Biochemist: The target is a MarR family protein from Leptospira, possibly a single domain of it: MNGLELFPEQWFVLVRLMKQPGCSQSDLGRDFDDRPSMARALRNMEEKGWIKIQSDPEDKRKNQVYPTKKGSEIYQLMVSVVTEERKRMFKKLSAQDFKTFKRIIDQIYEESLD

The starting design is an 87-residue minibinder: MFFFFFLFLSPDNREEVEEFLKEVFELLKKYVKKAQNYKKALKKMDKNSPEYKKLKKKFKKLVKFLREAYDDVENYLIYLTLKFLNQ

In silico complex, binder last:
Amino acid sequence: MNGLELFPEQWFVLVRLMKQPGCSQSDLGRDFDDRPSMARALRNMEEKGWIKIQSDPEDKRKNQVYPTKKGSEIYQLMVSVVTEERKRMFKKLSAQDFKTFKRIIDQIYEESLD
Amino acid sequence: MFFFFFLFLSPDNREEVEEFLKEVFELLKKYVKKAQNYKKALKKMDKNSPEYKKLKKKFKKLVKFLREAYDDVENYLIYLTLKFLNQ
């Protein structure tokens, strides 16, 4: 973790970009309460090569944000590492408990489509 | 959705996180039971009735909410893990 320099806000950005590449800076800021902090996090991620920002010349809030290959690889690494550390850190909230709960919700959802 | 709510509850240690999330899971279990009850009621109703259509809409909204809430809890746990690792 120490050599990765991944701040918590930046993981949130990567999660969103894996689901919606090309979303705007305003879309990312909508889910995060501190817009100046989000802007600094995005600049840091761009400097690290984790994202690419396609500029909108008229309004920076409309800039489109994309993950790079390096950013996608960082996301996958973090999912692995953090899942294992979560198991050690939060003993009463095991990954198995989360999987069981998710399975129940997904089952109900699939049945709702009928 | 719940992610912004969780940012106002900034537990300082592992025990506080576990107790907080225990409360969140109990709330989500209550809503899962409510969704299961809606499903049972829908199975007994005339699918062409206005009552069926209204309850089906409520059921679909609740199940979508539950999926999103689960994702937010998972994302919040990863956020807290990163916060504690950076300490």

How does it sit on the target?

Structural biologist: It has two main helices, but no reliable placement on the target. All structures and binding changes here are computed from modelled interfaces, not measured.

Biochemist: How does E18→Y/T81→S affect this binder?

Structural biologist: It probably underperforms the starting design, which remains the baseline. Helix 1 trades a charge for an aromatic ring and helix 2 loses a methyl group. Neither design has a dependable pose, so contacts offer no explanation.

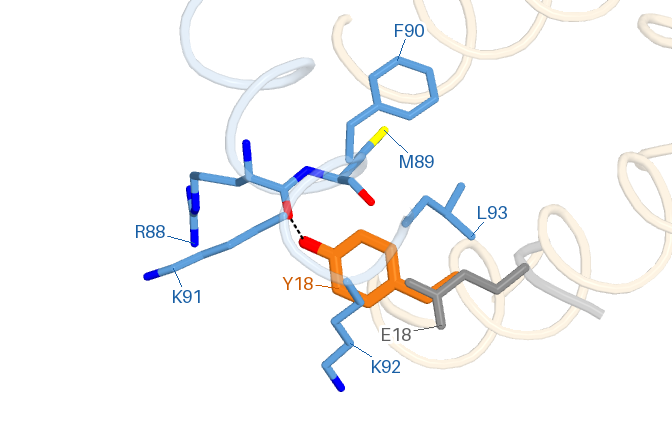
Binder edit E18→Y near target M89, F90, K91 and K92, with the old side chain gray, the new one orange and target residues blue. Dashes in these pictures mark polar contacts in a single prediction; only those that persist from model to model count as bonds in the text.

Biochemist: Is Y79→R beneficial, detrimental or neutral?

Structural biologist: Detrimental, by prediction, so it is dropped. A ring on helix 2 becomes a flexible, charged chain, but with both poses uncertain I can't name a lost contact.

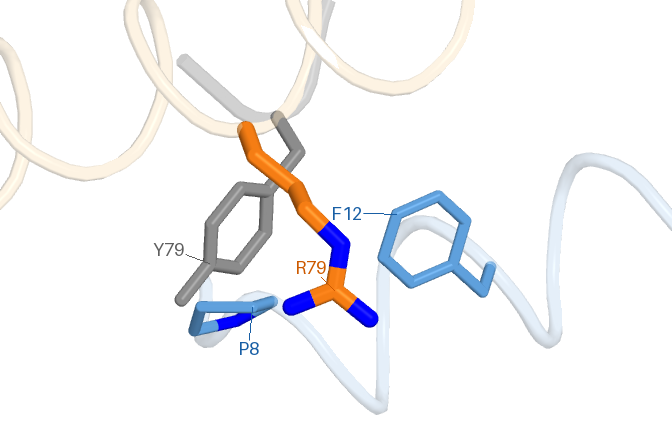
Binder edit Y79→R with target P8 and F12.

Biochemist: Is binding lower or higher after F2→N/L82→F?

Structural biologist: Predicted higher, and a credible pose emerges. Binder F82, on helix 2, nestles against target L6, F7, P8, W11 and V82, while N2, in a loop, makes no lasting contact. A broad ring plausibly suits that hydrophobic patch, though the edits aren't separated. Both enter the baseline.

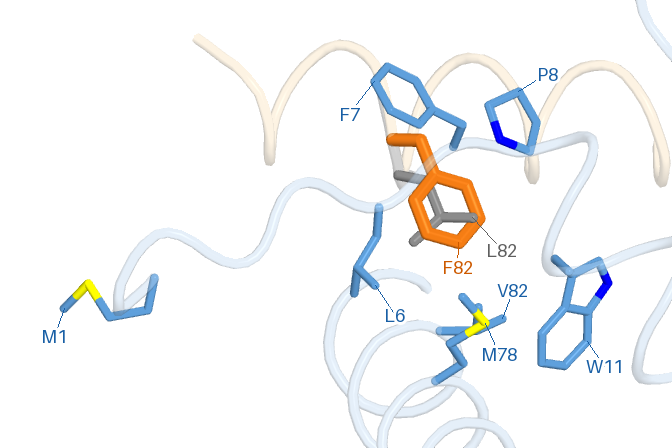
Binder edit L82→F with target L6, F7, P8, W11 and V82.

Biochemist: How does K29→Q/Y70→F compare with that?

Structural biologist: It probably underperforms, and the baseline stands. Binder K29, on helix 1, lies against target F101. Y70, on helix 2, touches target F98 and K102 and hydrogen-bonds to the F98 backbone. Phenylalanine can't make that bond, but the pose becomes uncertain and either edit could be responsible.

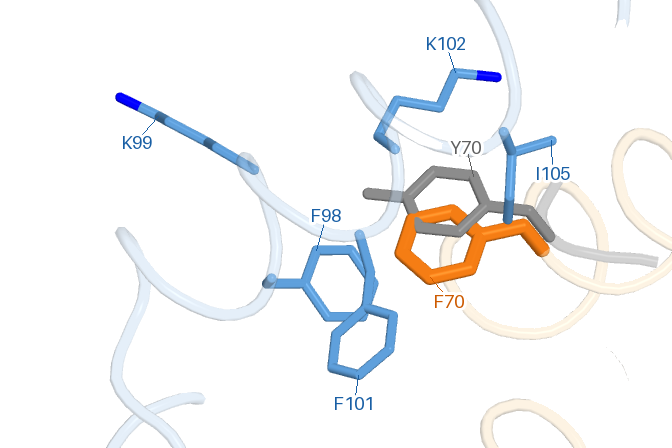
Binder edit Y70→F with target F98, F101 and K102.

Biochemist: What label does F59→L/L85→R get?

Structural biologist: Strongly detrimental in the model, so we keep neither. On helix 2, binder F59 covers target I108 and S112, and L85 meets target V81. Shrinking one and charging the other may weaken hydrophobic contact at both ends of the helix. The placement is no longer trustworthy.

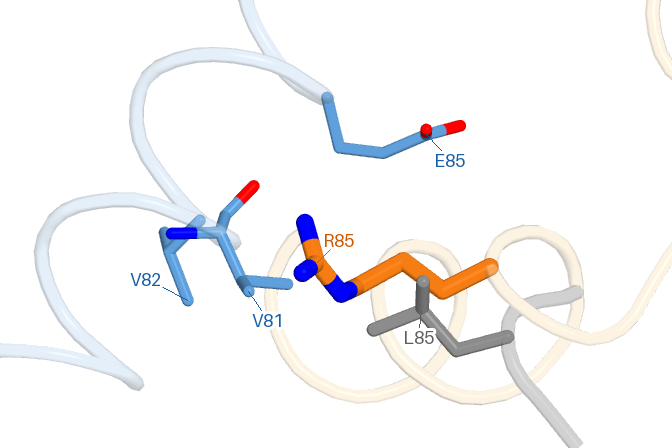
Binder edit L85→R, laid onto the earlier design's pose, with target V81, V82 and E85.

Biochemist: Which way does binding move with A35→R/K39→E/R67→Q/D71→E?

Structural biologist: Much lower, the model says, with no settled pose, so the baseline holds. Binder K39 forms a salt bridge with target E111, and R67 forms one with D106 while lying along target I105 and Y109. The edits reverse the first charge and erase the second, a plausible cost. Binder A35 and D71 only graze target I108 and K102, respectively.

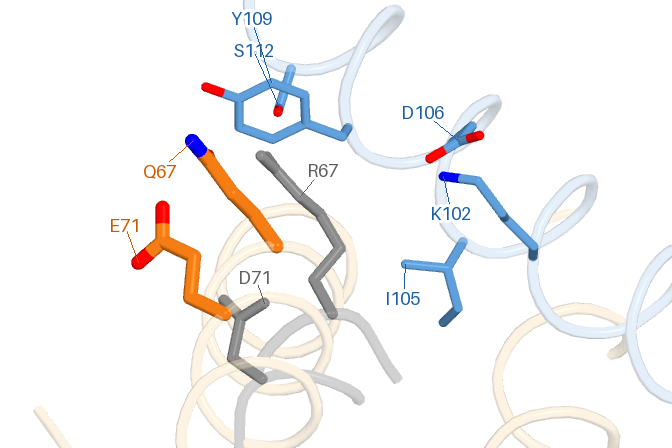
Binder edits R67→Q/D71→E with target K102, I105, D106 and Y109.

Biochemist: How does L28→I fare on its own?

Structural biologist: It probably underperforms, and is set aside. Binder L28, on helix 1, rests against target F101. Isoleucine is just as greasy but branches closer to the backbone, and the pose turns unreliable. I infer that shape matters here.

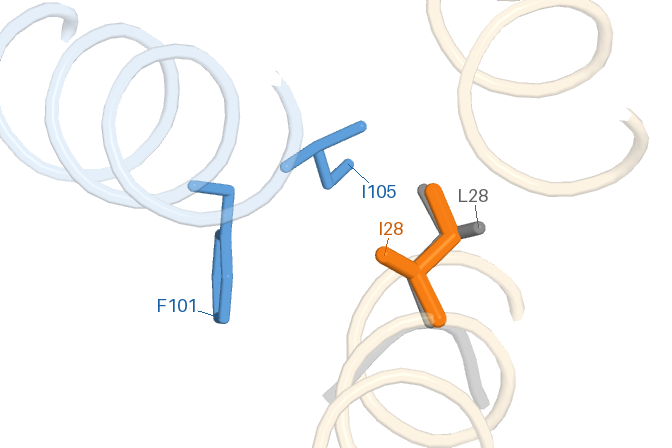
Binder edit L28→I with target F101 and I105.

Biochemist: How would you classify L21→A/R67→M?

Structural biologist: As highly detrimental in the prediction, so it isn't kept. Binder L21, on helix 1, contacts target F90, which alanine may be too short to reach. Methionine preserves much of R67's length but can't form its salt bridge with target D106. With no clear pose, I can't divide the cost.

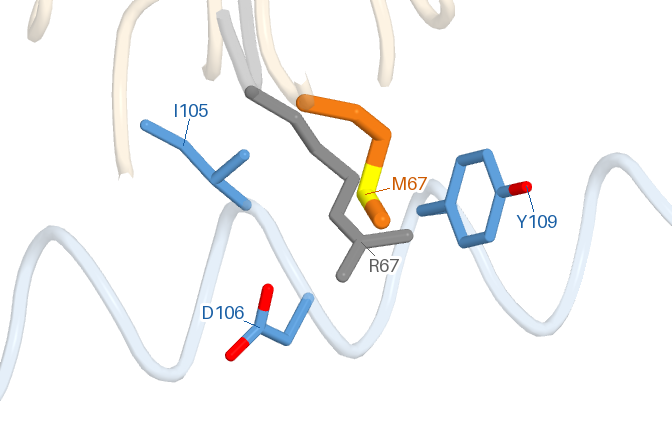
Binder edit R67→M, laid onto the earlier design's pose, with target I105, D106 and Y109.

Biochemist: Lower or higher with F25→G/Y70→F/I78→T/N86→G?

Structural biologist: Predicted far lower, and the baseline is unchanged. Binder F25 sits among target L93, F98 and F101, and I78 against target W11, F12 and V82. Binder Y70 and N86 hydrogen-bond to the target backbone at F98 and L6. The pose becomes doubtful, perhaps because a large ring is removed and glycines loosen both helices, but no edit is isolated.

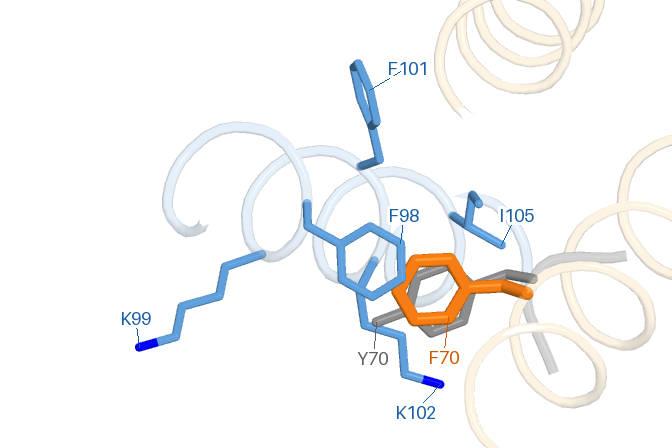
Binder edit Y70→F with target F98, F101 and K102.

Biochemist: How does E18→L/Q36→I/F59→I/F82→L measure up?

Structural biologist: It probably underperforms by a wide margin, and we leave it. Binder E18 skims target M89 and K91, Q36 and F59 both touch target I108, and F82 occupies the patch around target W11. No firm pose survives. Losing both aromatic rings may outweigh any hydrophobic contact added elsewhere.

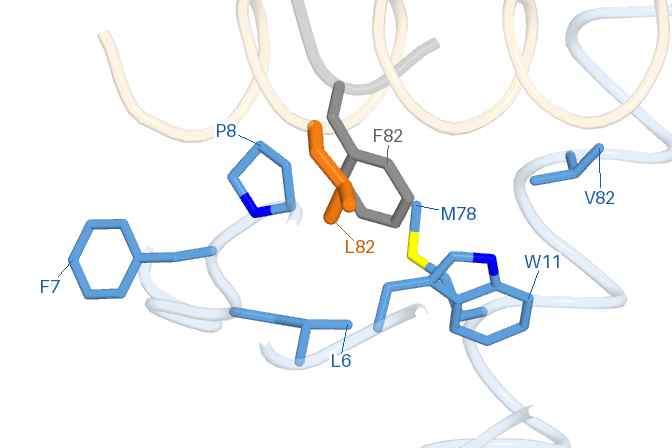
Binder edit F82→L with target L6, F7, P8, W11 and V82.

Biochemist: Beneficial, detrimental or neutral for I78→S?

Structural biologist: Strongly beneficial, as computed, and it joins the baseline. Isoleucine on helix 2 presses against target W11, F12 and V82; serine instead hydrogen-bonds to W11. Helix 1's contacts shift too. Binder R14 gives up a salt bridge with target E85 and settles against M89 and F90. Binder E18 also reaches target F90, while V17 leaves target M89 and L21 leaves F90. A small polar side chain may let the whole binder seat better.

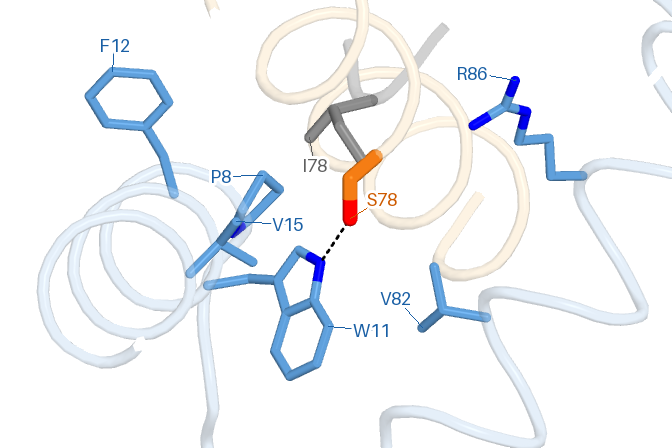
Binder edit I78→S with target W11, F12 and V82.

Biochemist: Does binding fall or rise with K22→R/F25→Y?

Structural biologist: It is predicted to fall, so neither stays. On helix 1, position 22 only brushes target K92 and L93 either way. Binder Y25 keeps the ring's contacts with target D97, F98 and F101 and adds hydrogen bonds to the D97 and F98 backbone, but binder E19 loses its salt bridge with target K92. That loss, or the cost of burying a hydroxyl, may outweigh the new bonds.

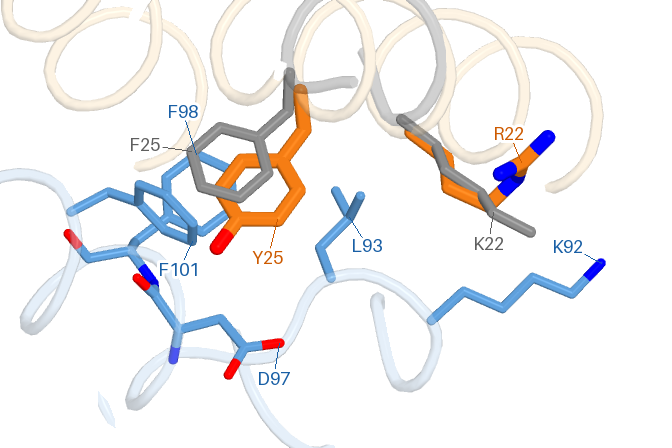
Binder edits K22→R/F25→Y with target K92, L93, D97, F98 and F101.

Biochemist: What is your assessment of R14→Q/E18→D/E19→T/Y70→F?

Structural biologist: It probably matches the baseline, which we retain. Binder Q14 loses arginine's hydrogen bond to the target M89 backbone. D18 keeps its bonds to the backbone of target K91 and K92, and T19 hydrogen-bonds to K92 in place of a salt bridge. Binder F70 keeps the ring contacts without the bond to target F98. Elsewhere, hydrophobic gains and losses seem to balance.

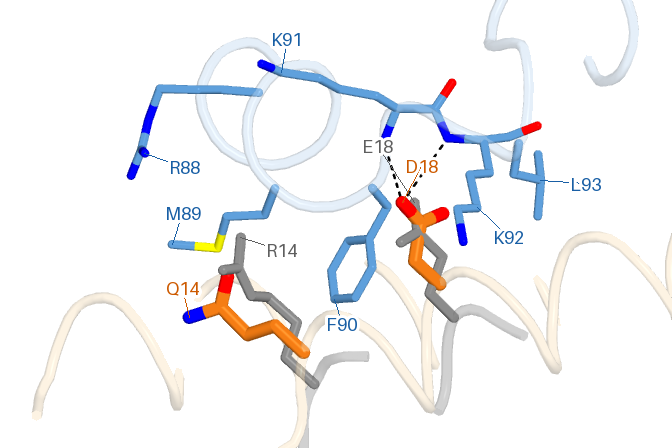
Binder edits R14→Q/E18→D with target M89, F90, K91, K92 and L93.

Biochemist: Which label fits R14→K/Y70→F?

Structural biologist: Neutral, in the model, so the baseline stays. Binder K14 reproduces arginine's contacts with target M89 and F90, backbone bond included. Binder F70 still meets target F98, F101 and K102, but loses the hydrogen bond and contact with I105, which binder V63 picks up. The tyrosine hydroxyl looks dispensable in this setting.

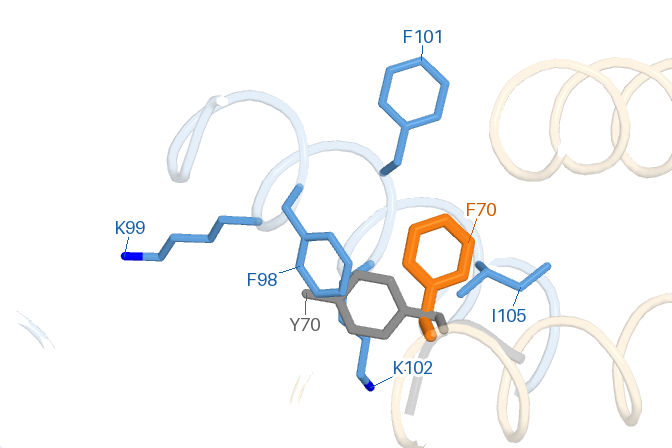
Binder edit Y70→F with target F98, F101, K102 and I105.

Biochemist: Is binding lower or higher after L28→K/R67→M?

Structural biologist: Predicted much lower, so both are discarded. Binder K28 fails to hold leucine's contact with target F101. Binder M67 stays against target I105 and Y109 and avoids arginine's like charge near K102, but forfeits the salt bridge with D106. Binder K60 also leaves target S112, while L80 gains target F90. The cost may come from placing a charge beside a hydrophobic face, losing the salt bridge, or both.

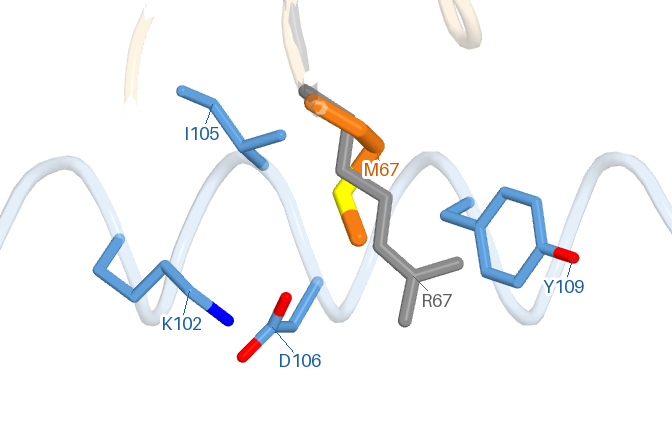
Binder edit R67→M with target K102, I105, D106 and Y109.

Biochemist: How does L9→Y/K22→S/L66→V/Y70→F compare with the baseline?

Structural biologist: It probably outperforms it by a large margin, and all four edits carry forward. On helix 2, binder L66 only grazes target I105, whereas V66 fits against both F101 and I105. F70 stays on target F98, F101 and K102, without the hydrogen bond or the I105 contact. Binder position 9, in a loop, has no lasting contact either way, S22 just brushes target L93, and binder E74 loses a salt bridge with target R86. A snugger fit around valine is a plausible reason, though no candidate isolates it.

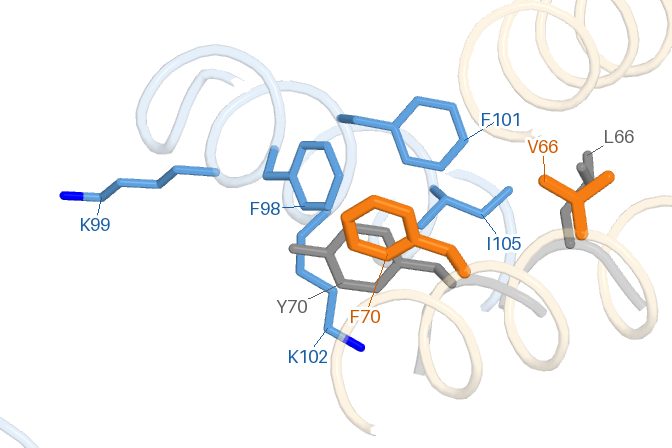
Binder edits L66→V/Y70→F with target F98, F101, K102 and I105.

Biochemist: Which design comes out best overall?

Structural biologist: That one, with a confidently modelled interface and predicted binding far better than the start. It carries F2→N/L9→Y/K22→S/L66→V/Y70→F/I78→S/L82→F.

Its sequence is: MNFFFFLFYSPDNREEVEEFLSEVFELLKKYVKKAQNYKKALKKMDKNSPEYKKLKKKFKKLVKFVREAFDDVENYLSYLTFKFLNQ

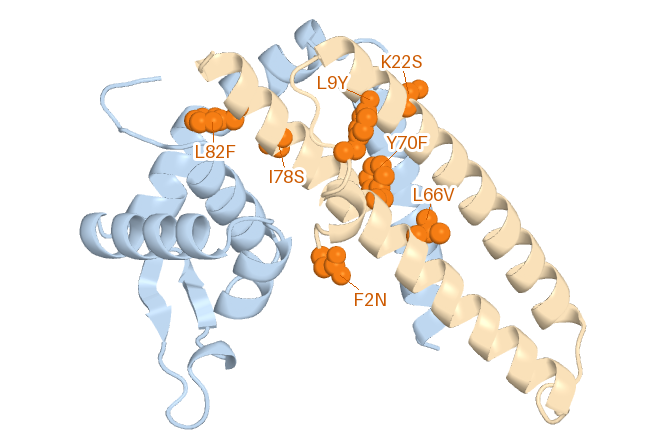
The whole final complex, with the target pale blue, the binder pale orange and side chains that differ from the start as orange spheres.

Biochemist: So what does this target want from a binder?

Structural biologist: The predictions favor two helices covering its hydrophobic surfaces. Binder F25, L28, V66 and F70 gather around target F101, with both rings also meeting F98. Binder F59 covers target I108, and F82 fills the patch around target P8 and W11. Beside it, position 78 does much better with a small serine that hydrogen-bonds to W11 than with isoleucine.

Among polar contacts, they favor keeping binder K39 and R67 positive, opposite target E111 and D106, and an acid at binder position 18 for the backbone of target K91 and K92. Binder positions 14 and 19 appear more forgiving.

They disfavor isoleucine at binder position 28. On the weaker evidence of combined edits, they also disfavor a charge there, replacing the phenylalanines at 25, 59 or 82, and removing the positive charge at 67.